Antibody variants against a DUF4926 domain-containing protein

The target is a DUF4926 domain-containing protein from a Chloroflexia bacterium, and the binder is an antibody Fv. All structures and binding effects here come from prediction, not measurement. Numbering runs sequentially along each chain, not by an antibody scheme.

Target: MHEYDIVEVTSDHPELAPGLTSGTRGVIVDLPANSSVAAVEFALSGDIDVFLLDVGQLRPVNASNRQGFDISQD

Starting design: VH: EVQLVESGGGLVQPGGSLRLSCAASGFTFSSRKMHWVRQAPGKGLEWVAYIFPILGSTDYADSVKGRFTISADTSKNTAYLQMNSLRAEDTAVYYCSRDNPVPEGGYGVPYWGQGTLVTVSS VL: DIQMTQSPSSLSASVGDRVTITCRASQAIDNHLAWYQQKPGKAPKLLIYAADNLASGVPSRFSGSGSGTDFTLTISSLQPEDFATYYCQSIGSPPTFGQGTKVEIK

A model of the two together, with the target as the first chain:
């Protein structure tokens, strides 16, 4: 996983936000070298929020699927 | 509205020090990467450093490593660039900028300040 | 660090011409590339993000293409207001800029 990769969460995270459920897609906005924690940006209910997630809680979405992720689509 | 305002530029002798400030407003400061980018007169853009306050992560261009320190005060929504051991080649307009929005998110133009001039000259 | 090499360093063109500027990364960067326009005395302005997405408010005559190491900015019909210097930038750690391409109107 690298910065600006599209990822999805593999489980629900109601402690972070009610809409952050398994399969929700976001973008890695920071992943320091040798870190197990990523900062991930999500568009939830029209808001853009950044949460810290362990990389083990994330699954990459490959480049061919990026067209299916667009937080500006309404 | 997102605003970024740089300050602290000026004339300094080689070997001297300056601290630049970037006052930010209109967004959640701790959750965005803040960058310093410089442009020598008549030259191109050169990335200098970033800070991401929520993770406390930083990085520097090789040309400034060991001489410059980036920091942030989230209570003041302000990023700083401490520049030590200044050299003539550090003469530039210094911009602060906010990290790009999520590219697939459709945000407009990334936010840049107006710049602050640093002149390193005997 | 990723090095970004732009070509050409400068060009002269007439209004209405198609203009193409290229940018090469020293290693593959997927689509993590942005293009900027800078006019004299002003901060840079984002034109293209993620290699080929037009930023909000940017005229449709601008387009980007490429992935991996080779990227292109195209202006389909050059206008007088397009006199500027154009930069590519790798997005990531560390971000790096190309050296710029100055576009002059004949």
């Amino acid at each position: 996983m690298h910065e600006y990769d599209i990822v999805e969460v593999t489980s629900d995270h109601p402690e972070l936000a009610p809409g952050l459920t398994s399969g929700t897609r976001g973008v890695i906005v920071d992943l320091p070298a040798n870190s197990s924690v990523a900062a991930v940006e999500f568009a939830l209910s029209g808001d853009i929020d950044v949460f810290l997630l362990d990389v083990g809680q994330l699954r990459p979405v490959n480049a061919s699927n990026r067209q299916g992720f667009d937080i500006s689509q309404d | 509205e997102v605003q970024l305002v740089e300050s602290g530029g000026g004339l300094v002798q080689p070997g001297g020090s300056l601290r630049l400030s970037c006052a930010a407003s209109g967004f959640t400061f701790s959750s965005r990467k803040m960058h310093w980018v410089r442009q020598a007169p008549g030259k191109g853009l050169e990335w200098v450093a970033y800070i991401f306050p929520i993770l406390g992560s930083t990085d520097y261009a090789d040309s400034v490593k060991g001489r410059f320190t980036i920091s942030a005060d989230t209570s003041k929504n302000t990023a700083y660039l401490q520049m030590n051991s200044l050299r003539a080649e550090d003469t530039a307009v210094y911009y602060c900028s906010r990290d790009n929005p999520v590219p697939e998110g459709g945000y407009g133009v990334p936010y840049w300040g107006q710049g602050t001039l640093v002149t390193v000259s005997s | 660090d990723i090095q970004m090499t732009q070509s050409p360093s400068s060009l002269s063109a007439s209004v209405g011409d198609r203009v193409t500027i290229t940018c090469r990364a020293s290693q593959a960067i997927d689509n993590h590339l942005a293009w900027y326009q800078q006019k004299p005395g002003k901060a840079p302005k984002l034109l293209i993000y993620a290699a080929d997405n037009l930023a909000s408010g940017v005229p449709s005559r601008f387009s980007g293409s490429g992935s991996g190491t080779d990227f292109t900015l195209t202006i389909s019909s050059l206008q007088p207001e397009d006199f500027a210097t154009y930069y590519c930038q790798s997005i990531g750690s560390p971000p790096t800029f190309g050296q710029g391409t100055k576009v002059e109107i004949k």

The heavy chain lies across the target's strands. Heavy F52, I54 and L55 in CDR-H2 cover a patch around target V29, A39 and L52, and heavy V102 in CDR-H3 meets target V27. Heavy R32 pairs with target E41, and heavy K33 with target E3 and D30. Light H32 and I91 rest against target Y4, while light D30 pairs with target R66. This design is the first baseline.

The first variant combines heavy D99->E and V102->I with light H32->N and A55->K. Heavy D99 grazes target Y4, heavy V102 and light H32 sit as described, and light A55 has no steady contact. The predicted complex is likely no different in strength from the baseline. Heavy E99 hydrogen-bonds to target Y4, heavy I102 adds target F69, and light N32 hydrogen-bonds to target R66. The extra contacts bring no evident net gain, and the baseline stays.

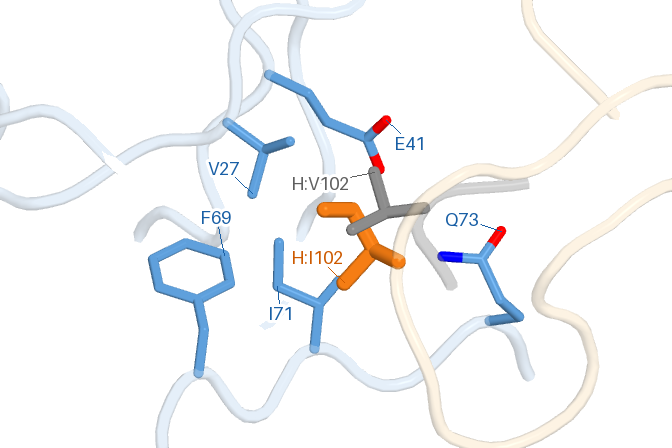
Heavy V102->I near target V27 and F69, with the old side chain gray, the new one orange and target residues blue. Each close-up shows one of several predicted models, with close polar atoms joined by dashes; the discussion ignores those that don't recur across predictions.

Heavy F52->E replaces the ring lying against target V29, D30 and A39. Once it is introduced, the predicted interaction weakens. The binder cannot be placed reliably, perhaps because a carboxylate suits neither the nonpolar patch nor the acidic target D30.

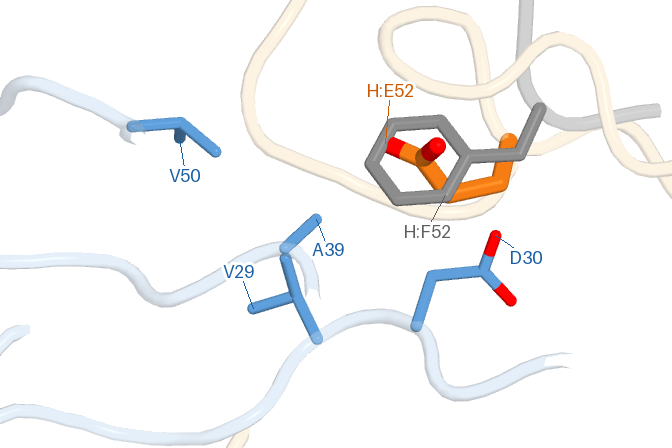
Heavy F52->E with target V29, D30 and A39.

Heavy F52->L comes with heavy S57->G, G105->Y and Y107->F. Besides the ring at 52, this touches the hydrogen bond from S57 to target D30, the free G105, and Y107, which brushes target E41. The set appears unfavorable to predicted binding. No dependable structure emerges, so no single replacement can be blamed.

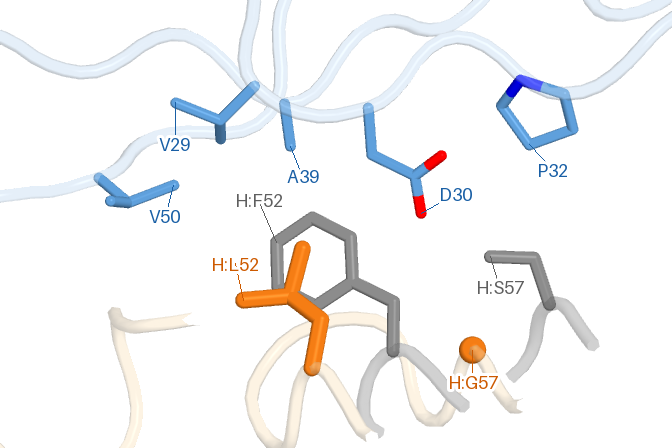
Heavy F52->L and S57->G with target V29, D30, P32 and A39.

Heavy R32->L replaces the CDR-H1 arginine paired with target E41. The modelled complex is likely looser than the baseline. Its arrangement is uncertain, but leucine cannot form a salt bridge, and losing a positive charge beside this acidic surface is a plausible cause.

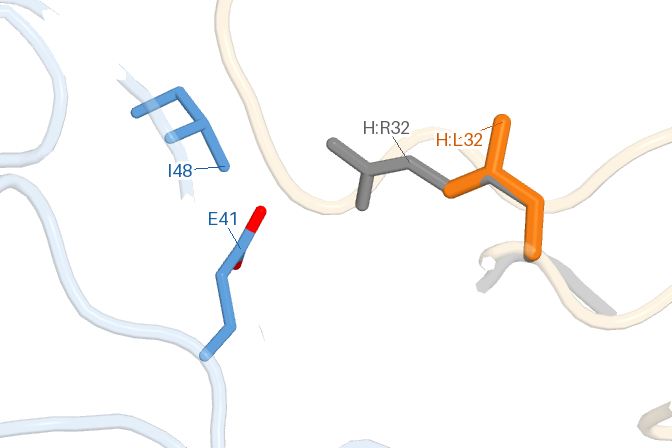
Heavy R32->L with target E41 and I48.

Heavy R32->K, F52->L, D99->Y and Y107->L together alter residues facing target E41, the V29 patch and Y4. With these in place, the computed interaction weakens, again without a trustworthy structure. Keeping a positive charge at heavy 32 does not suffice in this combination.

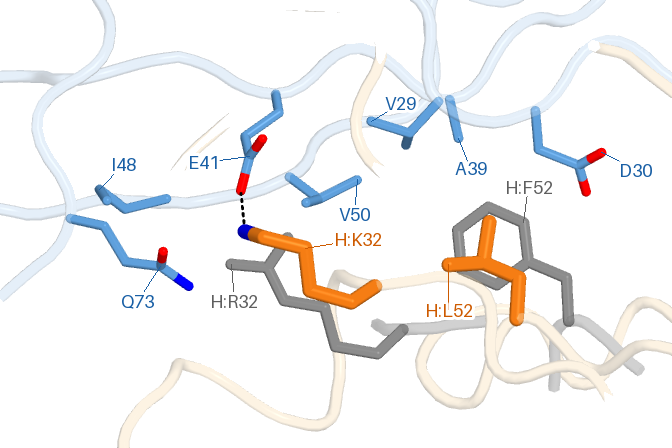
Heavy R32->K and F52->L with target V29, D30, A39 and E41.

The next variant changes CDR-H3 with heavy D99->E, P101->V, P103->G and Y107->P. Neither old proline holds the target, and D99 and Y107 only skim target Y4 and E41. The combination seems favorable to predicted binding and becomes the baseline. The binder shifts: heavy E99 hydrogen-bonds to target Y4 and heavy P107 leans on that ring, while heavy V101 rests against target E41 and the heavy G103 backbone hydrogen-bonds to it. Removing the prolines may let the loop settle against the target, though the credit is shared.

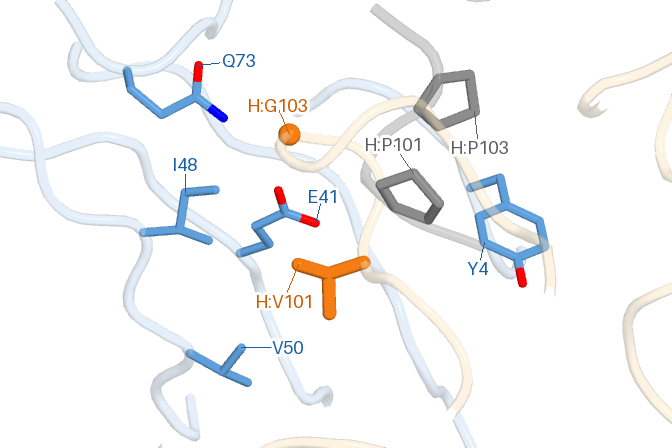
Heavy P101->V and P103->G with target E41, I48 and V50.

Heavy F52->I, at the target V29 patch, is paired with heavy E104->W, where the glutamate grazes target I48. The predicted complex is likely looser than the baseline. Heavy I52 no longer reaches target A39, and heavy W104 only brushes target F69. As the binder moves, heavy I54 loses target L52 and heavy L55 loses target D30 and P32, so poorer CDR-H2 packing may be responsible.

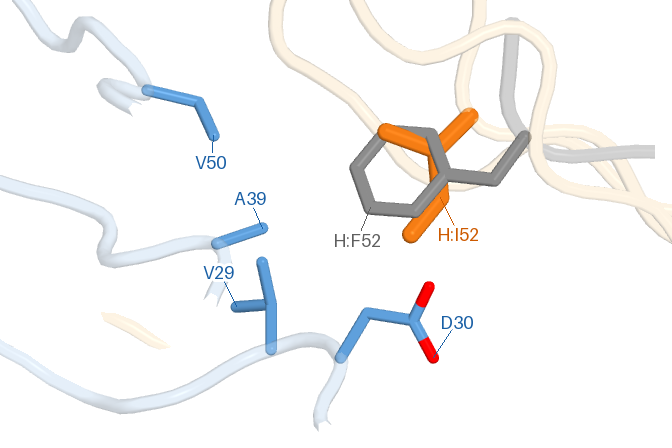
Heavy F52->I with target V29, D30 and A39.

Light D30->R replaces a CDR-L1 residue that has no steady partner in the current baseline. The predicted interaction persists essentially unaltered, and the replacement is not kept. The arginine forms a salt bridge with target D5 and a hydrogen bond to the target E3 backbone. Bonds at an exposed edge may do little more than replace those to water.

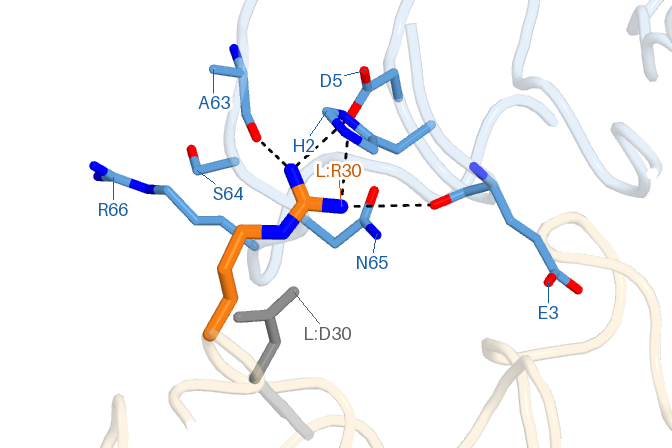
Light D30->R with target E3, D5 and R66.

Heavy V101->T and G103->P change two residues holding target E41, by side chain and backbone respectively. The pair seems unfavorable to modelled binding. Heavy T101 keeps its contact, but heavy P103 meets target I48 and loses the hydrogen bond. Proline has no backbone NH to donate, a likely explanation, although the threonine may contribute.

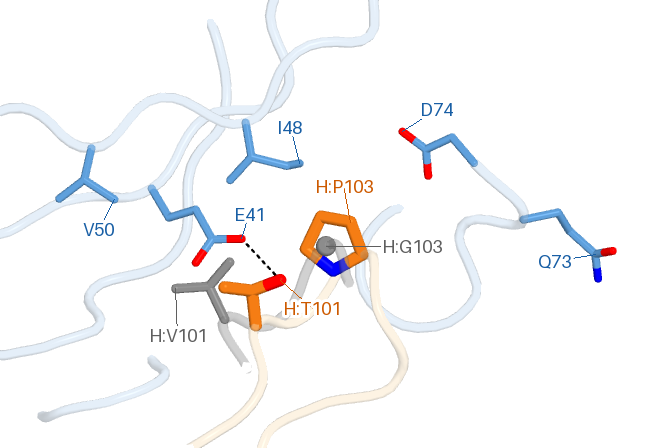
Heavy V101->T and G103->P with target E41 and I48.

Heavy G103->R puts a long side chain on the residue whose backbone binds target E41. The predicted complex is likely much tighter, and this becomes the baseline. The backbone bond survives, and the arginine forms a salt bridge with target D49. Heavy R32 also pairs with target D49, and heavy Y50 meets target D30. Positive charge beside this acidic stretch probably drives the gain.

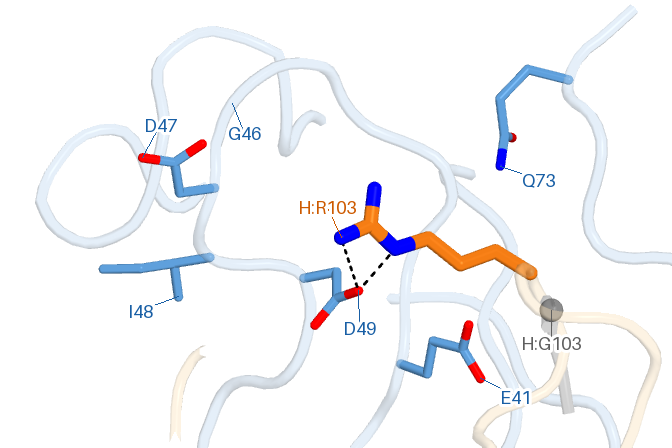
Heavy G103->R with target E41, D47, I48 and D49.

Heavy S31->Q and S57->A come with light G92->A and S93->Y. Heavy S31 touches target V50, light G92 skims target E3 and Y4, and heavy S57 and light S93 hydrogen-bond to target D30 and E3 respectively. Once these are introduced, the predicted interaction weakens. Heavy Q31 keeps its contact, but both serine hydrogen bonds vanish and light I91 leaves target Y4. The small hydroxyls may fit these carboxylates particularly well.

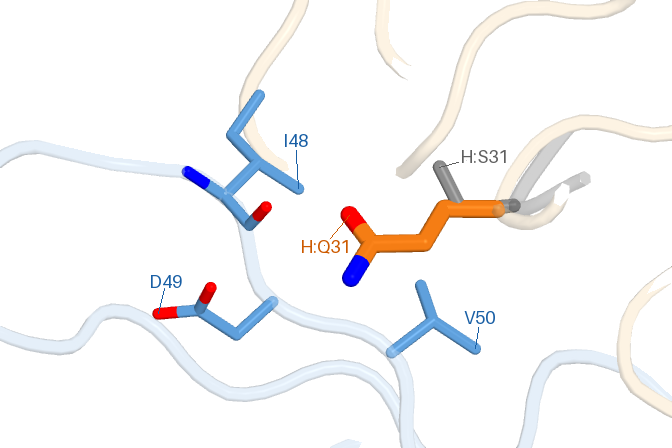
Heavy S31->Q with target I48, D49 and V50.

Heavy S31->T and F52->L alter the residues against target V50 and the target V29 patch. Together they seem favorable to predicted binding and are carried forward. Heavy T31 stays on target V50, heavy L52 retains only target D30, and light N31 gains a hydrogen bond to the target N65 backbone. Threonine's methyl may suit the valine, but the contacts do not clearly explain the gain. Leucine at heavy 52 is evidently acceptable here, despite appearing in earlier, weaker combinations.

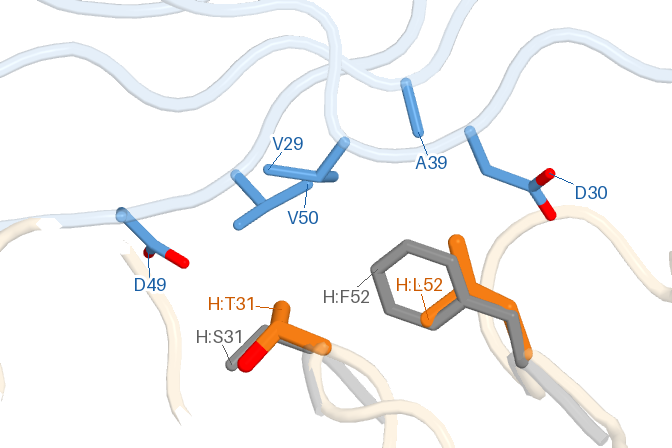
Heavy S31->T and F52->L with target V29, D30, A39 and V50.

The next variant carries heavy T31->S, L55->I, E99->D and R103->P. T31 touches target V50, and L55 spans target D30, P32, V37 and L52. E99 bonds to target Y4, close to the like-charged target E3. R103 holds target E41 through its backbone, though its salt bridge is absent in this baseline. The modelled complex is likely far looser. The binder shifts, heavy I55 keeps only target P32 and L52, heavy 102 and 103 lose their backbone bonds to target E41, and heavy V102 leaves target V27. Proline at 103 is again suspect, though not isolated.

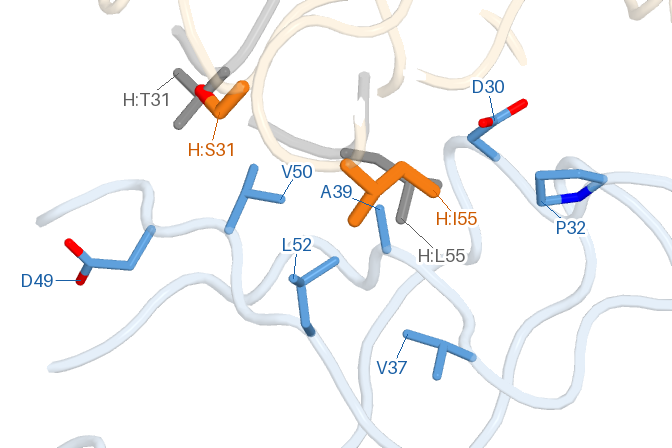
Heavy T31->S and L55->I with target D30, P32, V37, V50 and L52.

Heavy R32->Y replaces an arginine that now only grazes target V50. The predicted interaction weakens. The tyrosine finds no steady partner, and light N31 loses its bond to target N65. As with leucine here, the lost charge may matter, since attraction to an acidic surface needs no fixed salt bridge.

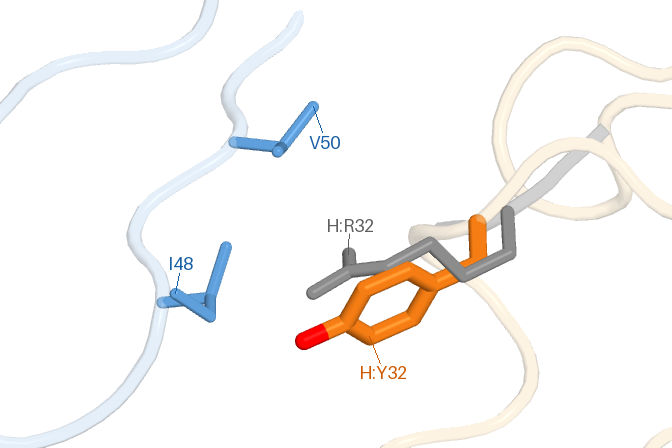
Heavy R32->Y with target I48 and V50.

Heavy T31->F, V101->H, V102->H and P107->M enlarge residues that touch, in order, target V50, E41, V27 with F69, and Y4 with F69. The set seems unfavorable to computed binding. Heavy F31 adds target D49 and heavy H101 hydrogen-bonds to target E41, but the binder moves: heavy H102 loses both nonpolar partners, heavy M107 loses target F69, and light H32 leaves target Y4. Compact side chains may fit this surface better.

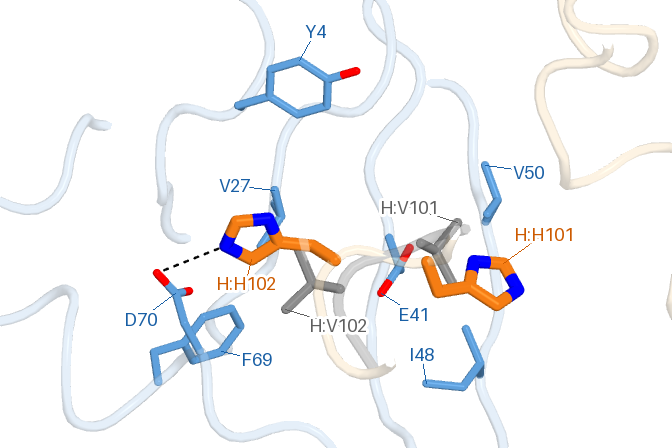
Heavy V101->H and V102->H with target V27, E41, I48 and F69.

Heavy P110->S changes a CDR-H3 residue with no steady target contact. The predicted complex is likely no different in strength, so the baseline stays. The serine also touches nothing, and heavy L55 and light N31 let go of target V37 and N65 at no apparent cost.

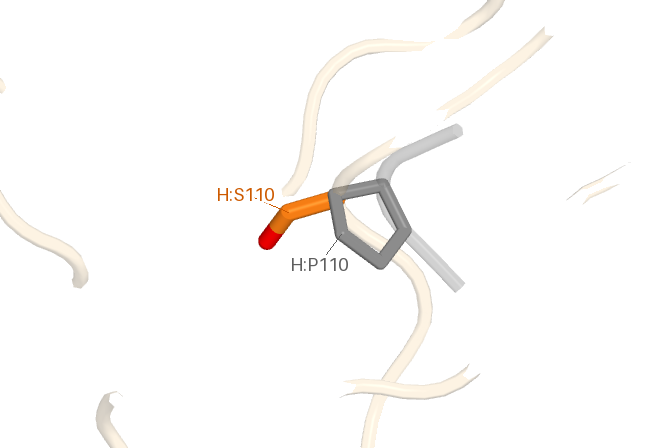
Heavy P110->S, with no target residue close enough to draw.

Heavy I54->T replaces the side chain resting against target L52. The predicted interaction holds about level, and the baseline is retained. Threonine only skims the leucine, while heavy K33 gains a salt bridge with target D30. Either the lost packing is minor or the new pair offsets it.

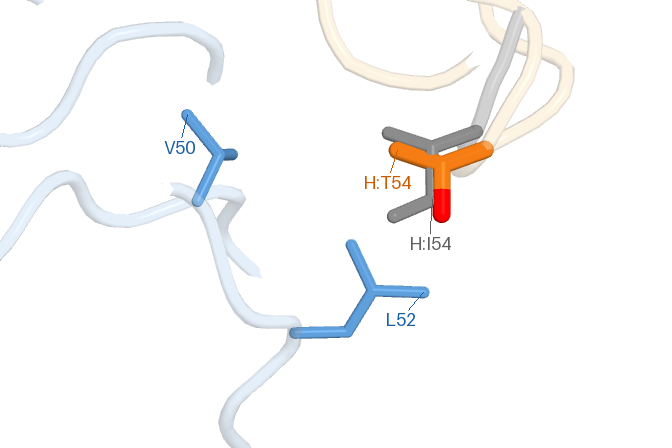
Heavy I54->T with target V50 and L52.

Heavy P107->F replaces the proline set against target Y4 and F69. It seems unfavorable to predicted binding. The ring keeps target Y4 but trades F69 for N65, and heavy V101 and R103 lose their hold on target E41. Added bulk or the loss of proline's constraint probably reshapes the loop.

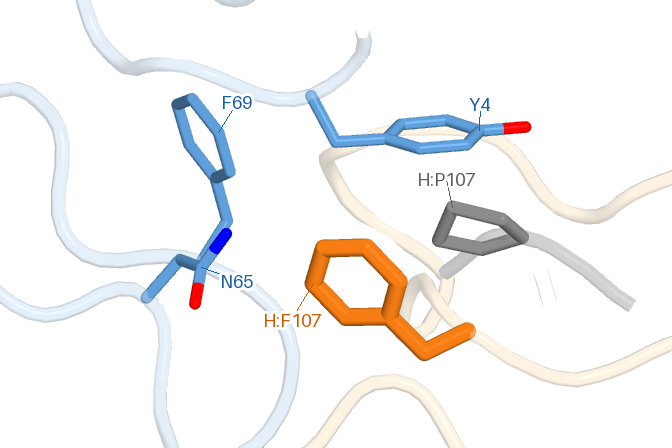
Heavy P107->F with target Y4, N65 and F69.

The best design carries heavy S31->T, F52->L, D99->E, P101->V, P103->R and Y107->P, with the light chain unchanged. It has a confidently modelled interface and is predicted to bind far better than the start.

Final design: VH: EVQLVESGGGLVQPGGSLRLSCAASGFTFSTRKMHWVRQAPGKGLEWVAYILPILGSTDYADSVKGRFTISADTSKNTAYLQMNSLRAEDTAVYYCSRENVVREGGPGVPYWGQGTLVTVSS VL: DIQMTQSPSSLSASVGDRVTITCRASQAIDNHLAWYQQKPGKAPKLLIYAADNLASGVPSRFSGSGSGTDFTLTISSLQPEDFATYYCQSIGSPPTFGQGTKVEIK

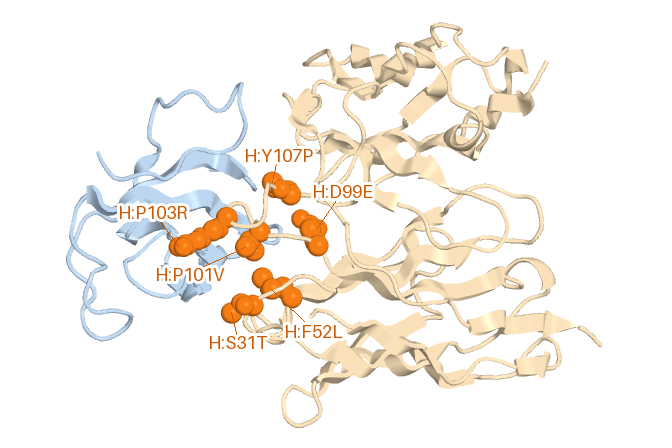
The whole final complex, with the target pale blue, the binder pale orange and side chains differing from the start as orange spheres.

The predictions favor a CDR-H3 that offers backbone hydrogen bonds to target E41 from heavy 102 and 103, with positive charge near target E41 and D49. Arginine at heavy 103 gives the clearest single gain, and arginine at heavy 32 is worth keeping. Compact nonpolar residues, heavy V101, V102 and P107, suit the surface around target E41, V27, F69 and Y4, and heavy E99, light H32 and light I91 also engage target Y4. The favored design keeps nonpolar side chains at heavy 52 and 55, threonine at heavy 31 against target V50, and hydrogen-bond donors at heavy K33, Y50 and S57 and light S93 around target D30 and E3.

The predictions disfavor glutamate at heavy 52, leucine or tyrosine at heavy 32, phenylalanine at heavy 107 and combinations that put proline back at heavy 103. The replacements tried at light 30, heavy 54 and heavy 110 make little predicted difference.